Student: An aspartate in one of the target's loops is touched by three binder residues at once. The target is an OmpR/PhoB-type domain-containing protein from Enterobacterales: MENGLFGFIIDDDIQFDIANKRLTRISAVFPERSMIVGAVALNDVMVRFLKCLLTRVSKGEHTVSKETFLKEVWEDHNLVASSQQLWKTIRELKFKLTSIGLNQDFIINVGKVGYSLKIHTVTPLFYRLIS

The starting binder is a nanobody, numbered sequentially along its chain: QVQLVESGGGLVQAGGSLRLSCAASGFTGLILLMGWYRQAPGKEREFVAAIGVRSGRTYYADSVKGRFTISRDNAKNTVYLQMNSLKPEDTAVYYCAVLELGPENLTEYKTYWGQGTQVTVSS

Co-folded model of the target and the binder:
């Protein structure tokens, strides 16, 4: 039985929590106490967008196509998809990322190919089955 | 069990160099950051340098920028601090530190500390 995907760590200091719909940034200076520098809540569409992007990046894909996002974020959830909605979602997500100290170029538009992360490492996180 | 073993401390003249190392073992969770703190007598422990285990990104206190270099062996959980152009102000006990995200859930962070290694810089 597969361990459940919980979220992702980006580089060493950004935690994406899928179930709680949250991005958090921890201090790069080792927090003896929890040194969350910032946290942002995400809506369902943003969570699905990030999950789609980060899952594929963690498997070695550099760029994720626009069509993939339209399918996985909207169409697979019985929602009407459009390029305008995708652009709006990315724009709003970038504002939230800026509030936790990330540059607006964290998510990069790769011309007519799709979207990617700026140079970052992505590590998927799974619950450990202990009981 | 978790172990952090520091080495490389000692006595050195001002302007000299030392290289500290810290070997980490026994972790079952995700190691995020490895680094160094220091504490001089009568002072609070202060941050020196850290390196992201996956990203390789480095972080330095302003007081050591340009003089100290943190690095990590890709094949090992061993972190190094190359300390150049040492000053008497650098005299302290240097502690290895490791930030772990706990193996049982993603919200539990834990910091582990080594026993410390003495660095003494004479004028």
């Amino acid at each position: 039985m597969e361990n459940g995907l919980f979220g992702f760590i980006i580089d060493d200091d950004i935690q994406f929590d899928i179930a709680n719909k949250r991005l958090t940034r921890i201090s790069a200076v080792f927090p003896e106490r929890s040194m969350i520098v910032g946290a942002v809540a995400l809506n369902d569409v943003m969570v699905r967008f990030l999950k789609c992007l980060l899952t594929r990046v963690s498997k070695g894909e550099h760029t994720v196509s626009k069509e993939t996002f339209l399918k996985e974020v909207w169409e697979d959830h019985n929602l009407v998809a459009s390029s305008q909605q995708l652009w709006k979602t990315i724009r709003e997500l970038k504002f939230k990322l800026t509030s936790i100290g990330l540059n607006q170029d964290f998510i990069i538009n790769v011309g007519k190919v799709g979207y990617s992360l700026k140079i970052h490492t992505v590590t998927p996180l799974f619950y450990r089955l202990i009981s | 069990q978790v172990q952090l073993v520091e080495s490389g401390g000692g006595l050195v003249q001002a302007g000299g160099s030392l290289r500290l190392s810290c070997a980490a073992s026994g972790f079952t969770g995700l190691i995020l950051l490895m680094g160094w703190y220091r504490q001089a007598p009568g002072k609070e422990r202060e941050f020196v340098a850290a390196i992201g285990v996956r990203s390789g990104r480095t972080y330095y206190a302003d007081s050591v920028k340009g003089r100290f270099t943190i690095s990590r062996d890709n094949a090992k959980n061993t972190v190094y601090l190359q300390m150049n152009s040492l000053k008497p102000e650098d005299t302290a006990v240097y502690y290895c530190a490791v930030l772990e995200l706990g193996p049982e859930n993603l919200t539990e962070y834990k910091t582990y500390w080594g026993q410390g290694t003495q660095v003494t810089v004479s004028s």

Tutor: That is the target's Asp12, met by the binder's Leu33, Arg54 and Ser55. Every structure and effect here is computed by structure prediction, not measured. Each mutant is compared with the parent, the best design so far.

Student: Does G52D tend to improve or spoil predicted binding?

Tutor: It spoils it badly. Gly52, in CDR2, just grazes the target's Asp12, and the mutant has no reliable pose. An aspartate probably adds both crowding and like charge.

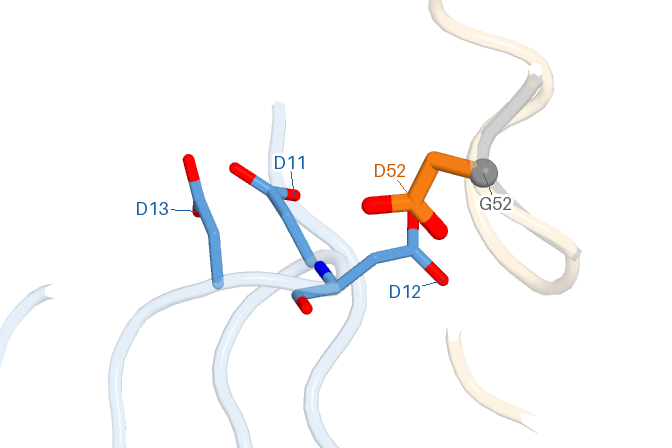
G52D overlaid on the parent's pose near target Asp11, Asp12 and Asp13, with the old side chain gray, the new orange and target residues blue. Each close-up shows one of several predicted models, with close polar atoms joined by dashes; some don't hold up in repeat predictions, and the text doesn't count them.

Student: Does R54K favour binding or disfavour it?

Tutor: Neither, the model suggests. Arg54 in CDR2 hydrogen-bonds to the target's Asp12 and Thr123, while lysine only brushes its Thr121 and Thr123. Those bonds appear dispensable.

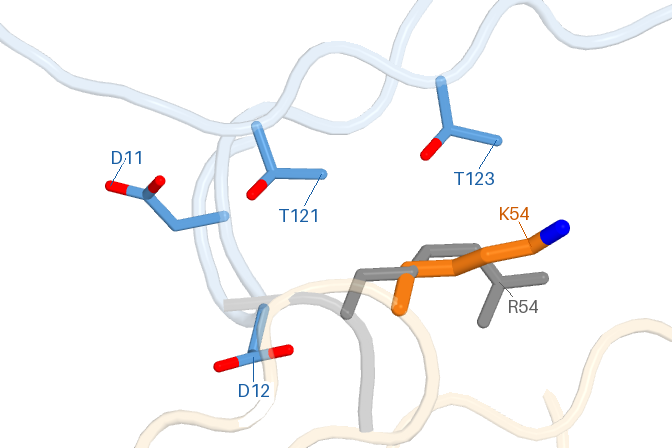
R54K with target Asp12, Thr121 and Thr123.

Student: Would you expect L32W/L106T to destabilise the complex?

Tutor: Yes, it is likely destabilised. In the parent, CDR1's Leu32 rests on the target's Ile9, and CDR3's Leu106 on its Phe6 and Leu125. The mutant cannot be placed confidently, and either mutation could be responsible.

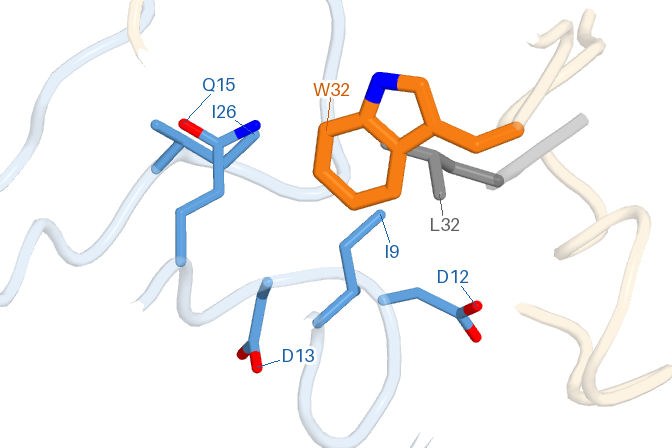
L32W with target Ile9, Asp12 and Gln15.

Student: Is Y109F predicted to improve or spoil binding?

Tutor: It seems to do neither. Tyr109 in CDR3 hydrogen-bonds to the target's Gln15 and leans on its Ile26. In a shifted pose, phenylalanine touches both, plus Ile36, so packing may make up for the missing hydroxyl.

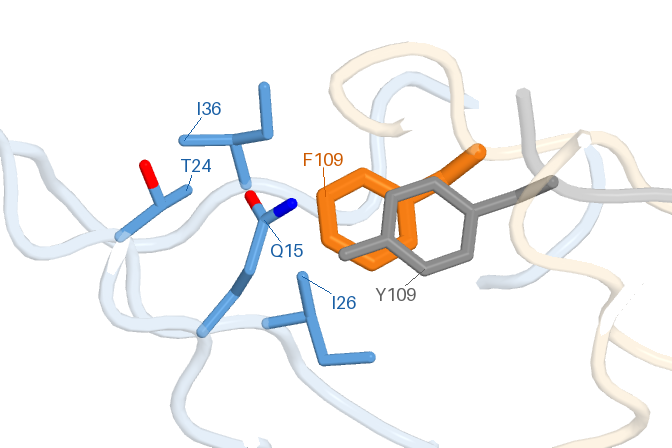
Y109F with target Gln15, Ile26 and Ile36.

Student: Does the model favour or disfavour T28N/G52E?

Tutor: It disfavours it, and finds no dependable pose. Thr28 in CDR1 has no lasting target contact, so I suspect the glutamate, another acid beside the target's Asp12, though the pair isn't separated.

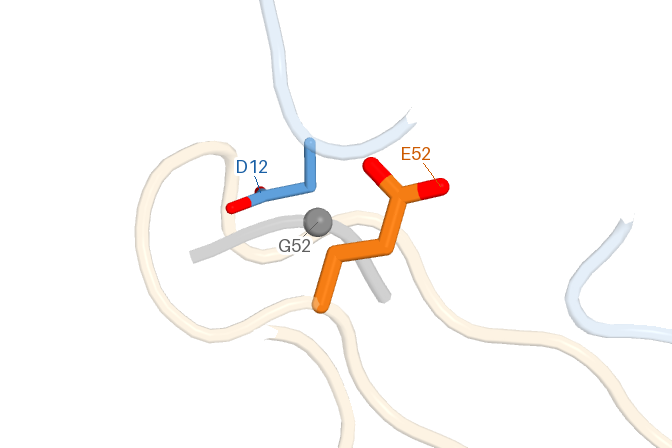
G52E with target Asp12.

Student: Would you expect P103R/T111Y to destabilise the complex?

Tutor: No, it is likely stabilised, and this becomes the parent. Both CDR3 positions previously only skimmed the target. Tyr111 now lies against the target's Pro31 and Met35, a nonpolar surface suited to a ring. Arg103 rests on the target's Arg128 despite their like charges. Neither mutation can take sole credit.

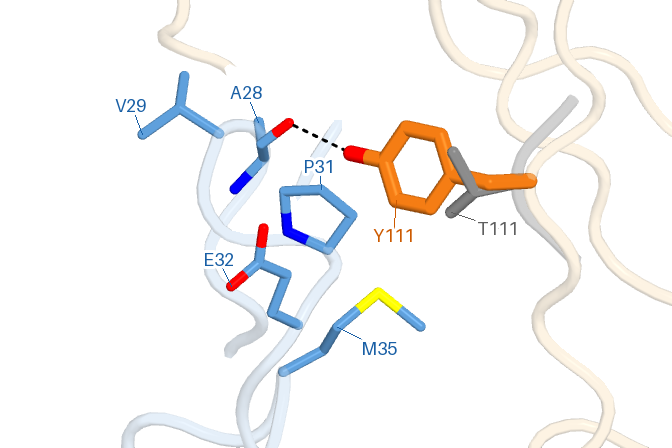
T111Y with target Pro31 and Met35.

Student: Does S55E/L106G tend to improve or spoil predicted binding?

Tutor: It spoils it severely, leaving no credible pose. Ser55's hydrogen bond to the target's Asp12 gives way to a potentially repulsive acid. Glycine also removes Leu106's cover over the target's Phe6, Gln15, Asp17 and Leu125. Either could hurt.

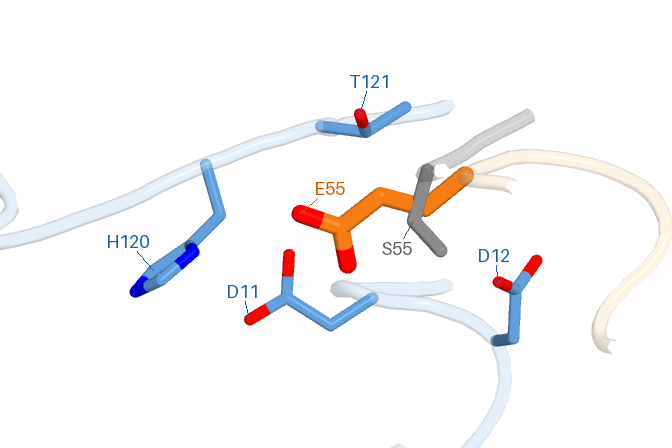
S55E with target Asp11 and Asp12.

Student: Does G52L favour binding or disfavour it?

Tutor: The prediction strongly disfavours it, again without a settled pose. Leucine is uncharged, so repulsion from the target's Asp12 cannot be the whole story here. There is probably too little room, or the loop needs glycine's flexibility.

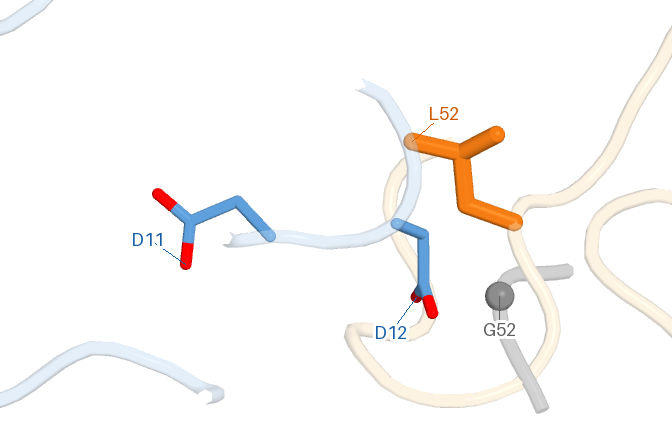
G52L with target Asp11 and Asp12.

Student: Would you expect Y111F to destabilise the complex?

Tutor: No, stability likely stays the same. The ring keeps the target's Pro31 and trades its Met35 for Glu32. The hydroxyl seems to add little.

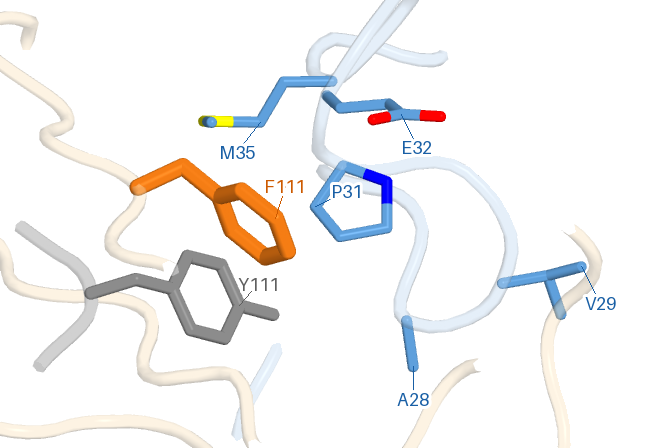
Y111F with target Pro31, Glu32 and Met35.

Student: Is K110Y predicted to improve or spoil binding?

Tutor: To improve it, giving a new parent. Neither side chain at this CDR3 position steadily touches the target, so direct contacts don't explain the gain. The loop may settle differently: the binder's Glu104 gains a salt bridge to the target's Arg128, and Leu101 replaces Leu106 against the target's Leu125.

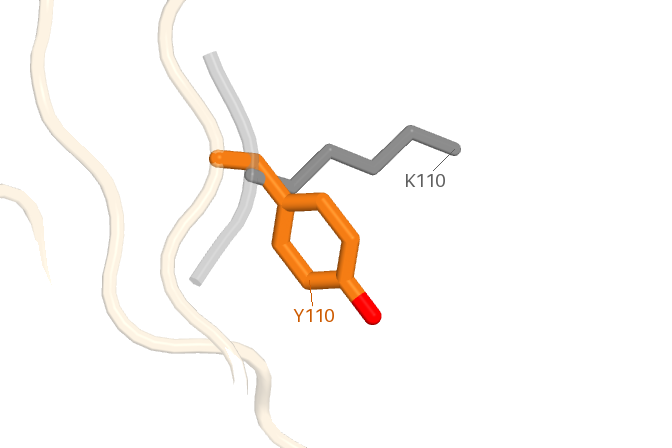
K110Y, with no target residue near enough to draw.

Student: Does L33K favour binding or disfavour it?

Tutor: Neither, by the prediction. Leu33 in CDR1 touches the target's Asp12 and Ala28. Lysine keeps Ala28 and forms a salt bridge with the target's Asp13, which perhaps only repays the cost of shedding water.

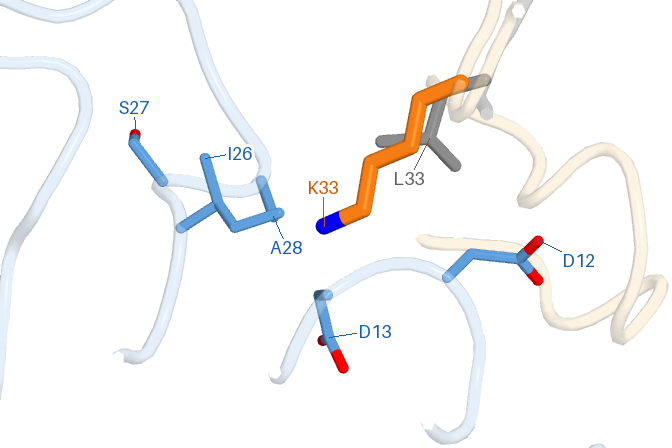
L33K with target Asp12, Asp13 and Ala28.

Student: Would you expect Y109W to destabilise the complex?

Tutor: Yes, likely by a large margin. Tryptophan still reaches the target's Gln15 and Ile26, but loses the hydrogen bond to Gln15, and the binder's Glu104 loses its salt bridge. Phenylalanine managed without that hydrogen bond, so the larger ring is the likelier cause.

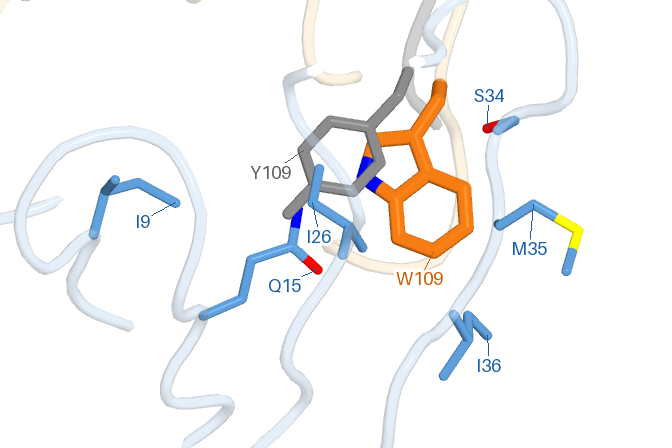
Y109W with target Gln15, Ile26 and Ile36.

Student: Does R57I tend to improve or spoil predicted binding?

Tutor: It improves it, and is carried forward. Arg57 in CDR2 has a salt bridge to the target's Asp11 and a hydrogen bond to its His120; isoleucine simply nestles against both. Meanwhile the binder's Val53 backbone and Tyr59 gain hydrogen bonds to the target's Asp12 and Asp13, respectively. A compact side chain may let the loop seat better.

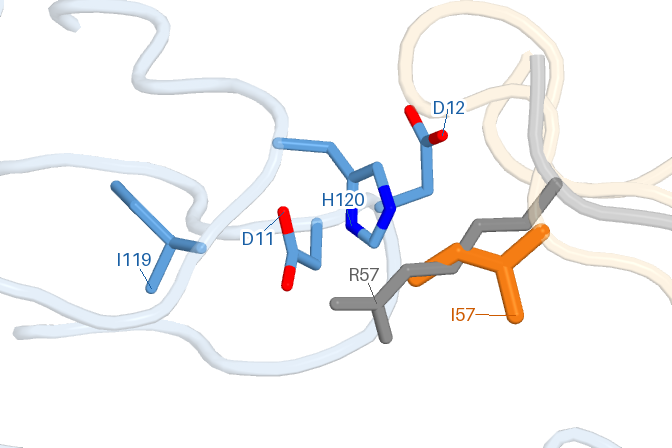
R57I with target Asp11 and His120.

Student: Does Y111N favour binding or disfavour it?

Tutor: The model disfavours it. Tyrosine covers the target's Phe30, Pro31 and Met35, whereas asparagine offers only a hydrogen bond to the Pro31 backbone. That seems a poor exchange on a nonpolar patch.

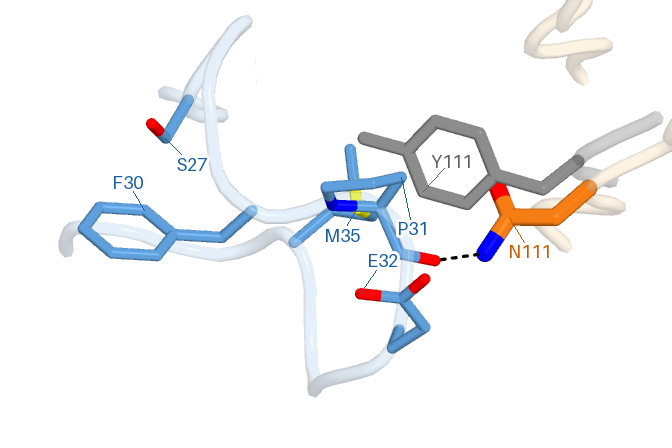
Y111N with target Phe30, Pro31 and Met35.

Student: Would you expect L33K to destabilise the complex with this parent?

Tutor: No, stability likely holds level. Lysine gives up leucine's contact with the target's Phe30, touches its Asp12 and again pairs with its Asp13, with no net benefit.

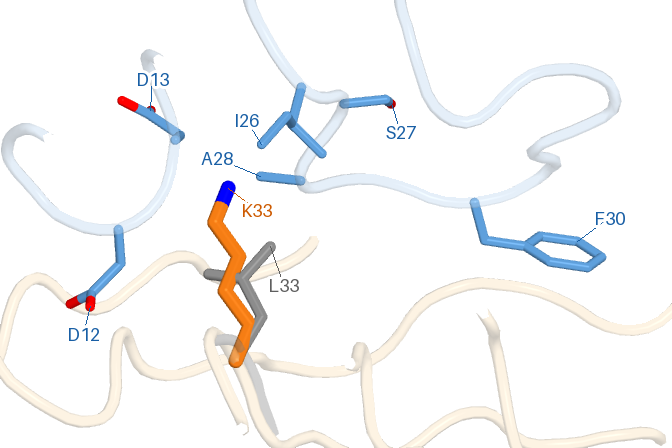
L33K with target Asp12, Asp13 and Phe30.

Student: Is G52F/L106I predicted to improve or spoil binding?

Tutor: To spoil it greatly. Phe52 presses on the target's Asp12, Asp13 and Ala28, while the binder's Ile57 and Tyr59 lose their holds on Asp11, His120 and Asp13. Ile106 touches more target residues than leucine, but loses the backbone hydrogen bond to Gln15. Earlier mutants cast suspicion on position 52, without clearing Ile106.

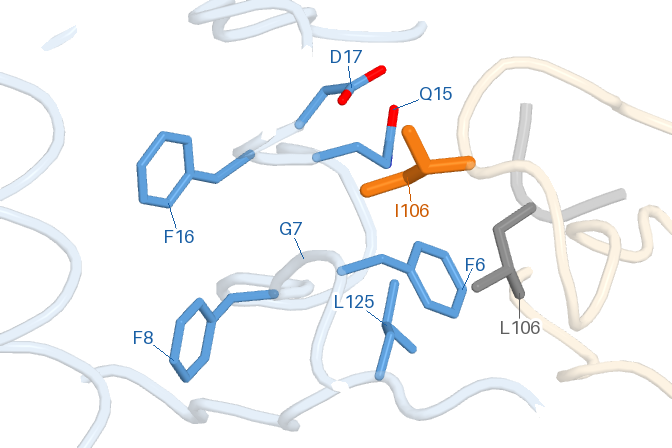
L106I with target Phe6, Gln15, Asp17 and Leu125.

Student: Does Y111F now favour binding or disfavour it?

Tutor: Neither, in the model. Phenylalanine lets go of the target's Phe30 but keeps its Pro31 and Met35, again suggesting that the ring matters more than the hydroxyl.

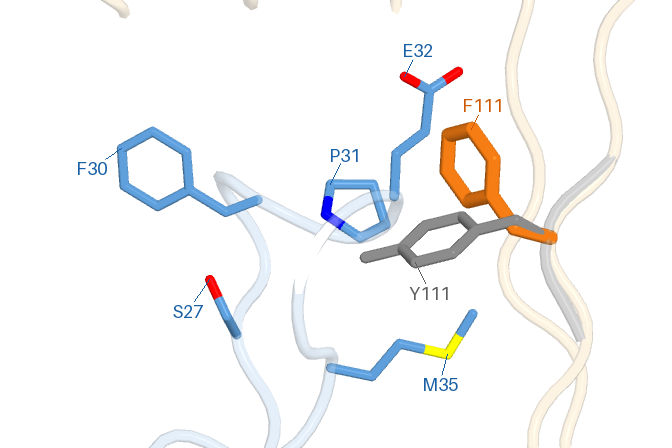
Y111F with target Phe30, Pro31 and Met35.

Student: Which design is best overall?

Tutor: The one carrying R57I/P103R/K110Y/T111Y, predicted to be far better than the start, with a confidently modelled interface: QVQLVESGGGLVQAGGSLRLSCAASGFTGLILLMGWYRQAPGKEREFVAAIGVRSGITYYADSVKGRFTISRDNAKNTVYLQMNSLKPEDTAVYYCAVLELGRENLTEYYYYWGQGTQVTVSS

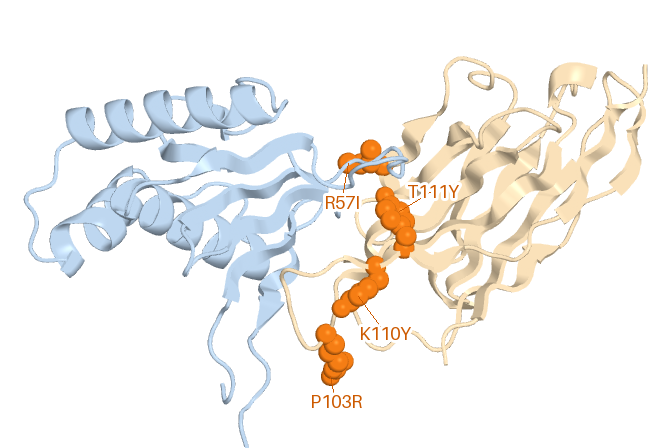
The final complex, with the target pale blue, the binder pale orange and the mutated side chains as orange spheres.

Student: What does this target want from a binder?

Tutor: At the target's acidic Asp11–Asp13 stretch, the predictions favour a close-fitting CDR2: glycine at 52, compact isoleucine at 57, and hydrogen bonds from the backbone, Ser55 and Tyr59. Opposite charge is no guarantee, as lysine at 33 gains nothing.

Over the target's Phe30, Pro31 and Met35, they favour an aromatic ring at binder position 111. Against its Gln15 and Ile26, position 109 takes tyrosine or phenylalanine. Tyr110 seems to help indirectly. The best design also keeps Leu106 on the target's Phe6, and Arg103 and Glu104 at its Arg128, though none is tested alone.

The predictions argue against adding a side chain at 52, tryptophan at 109 and a small polar residue such as asparagine at 111.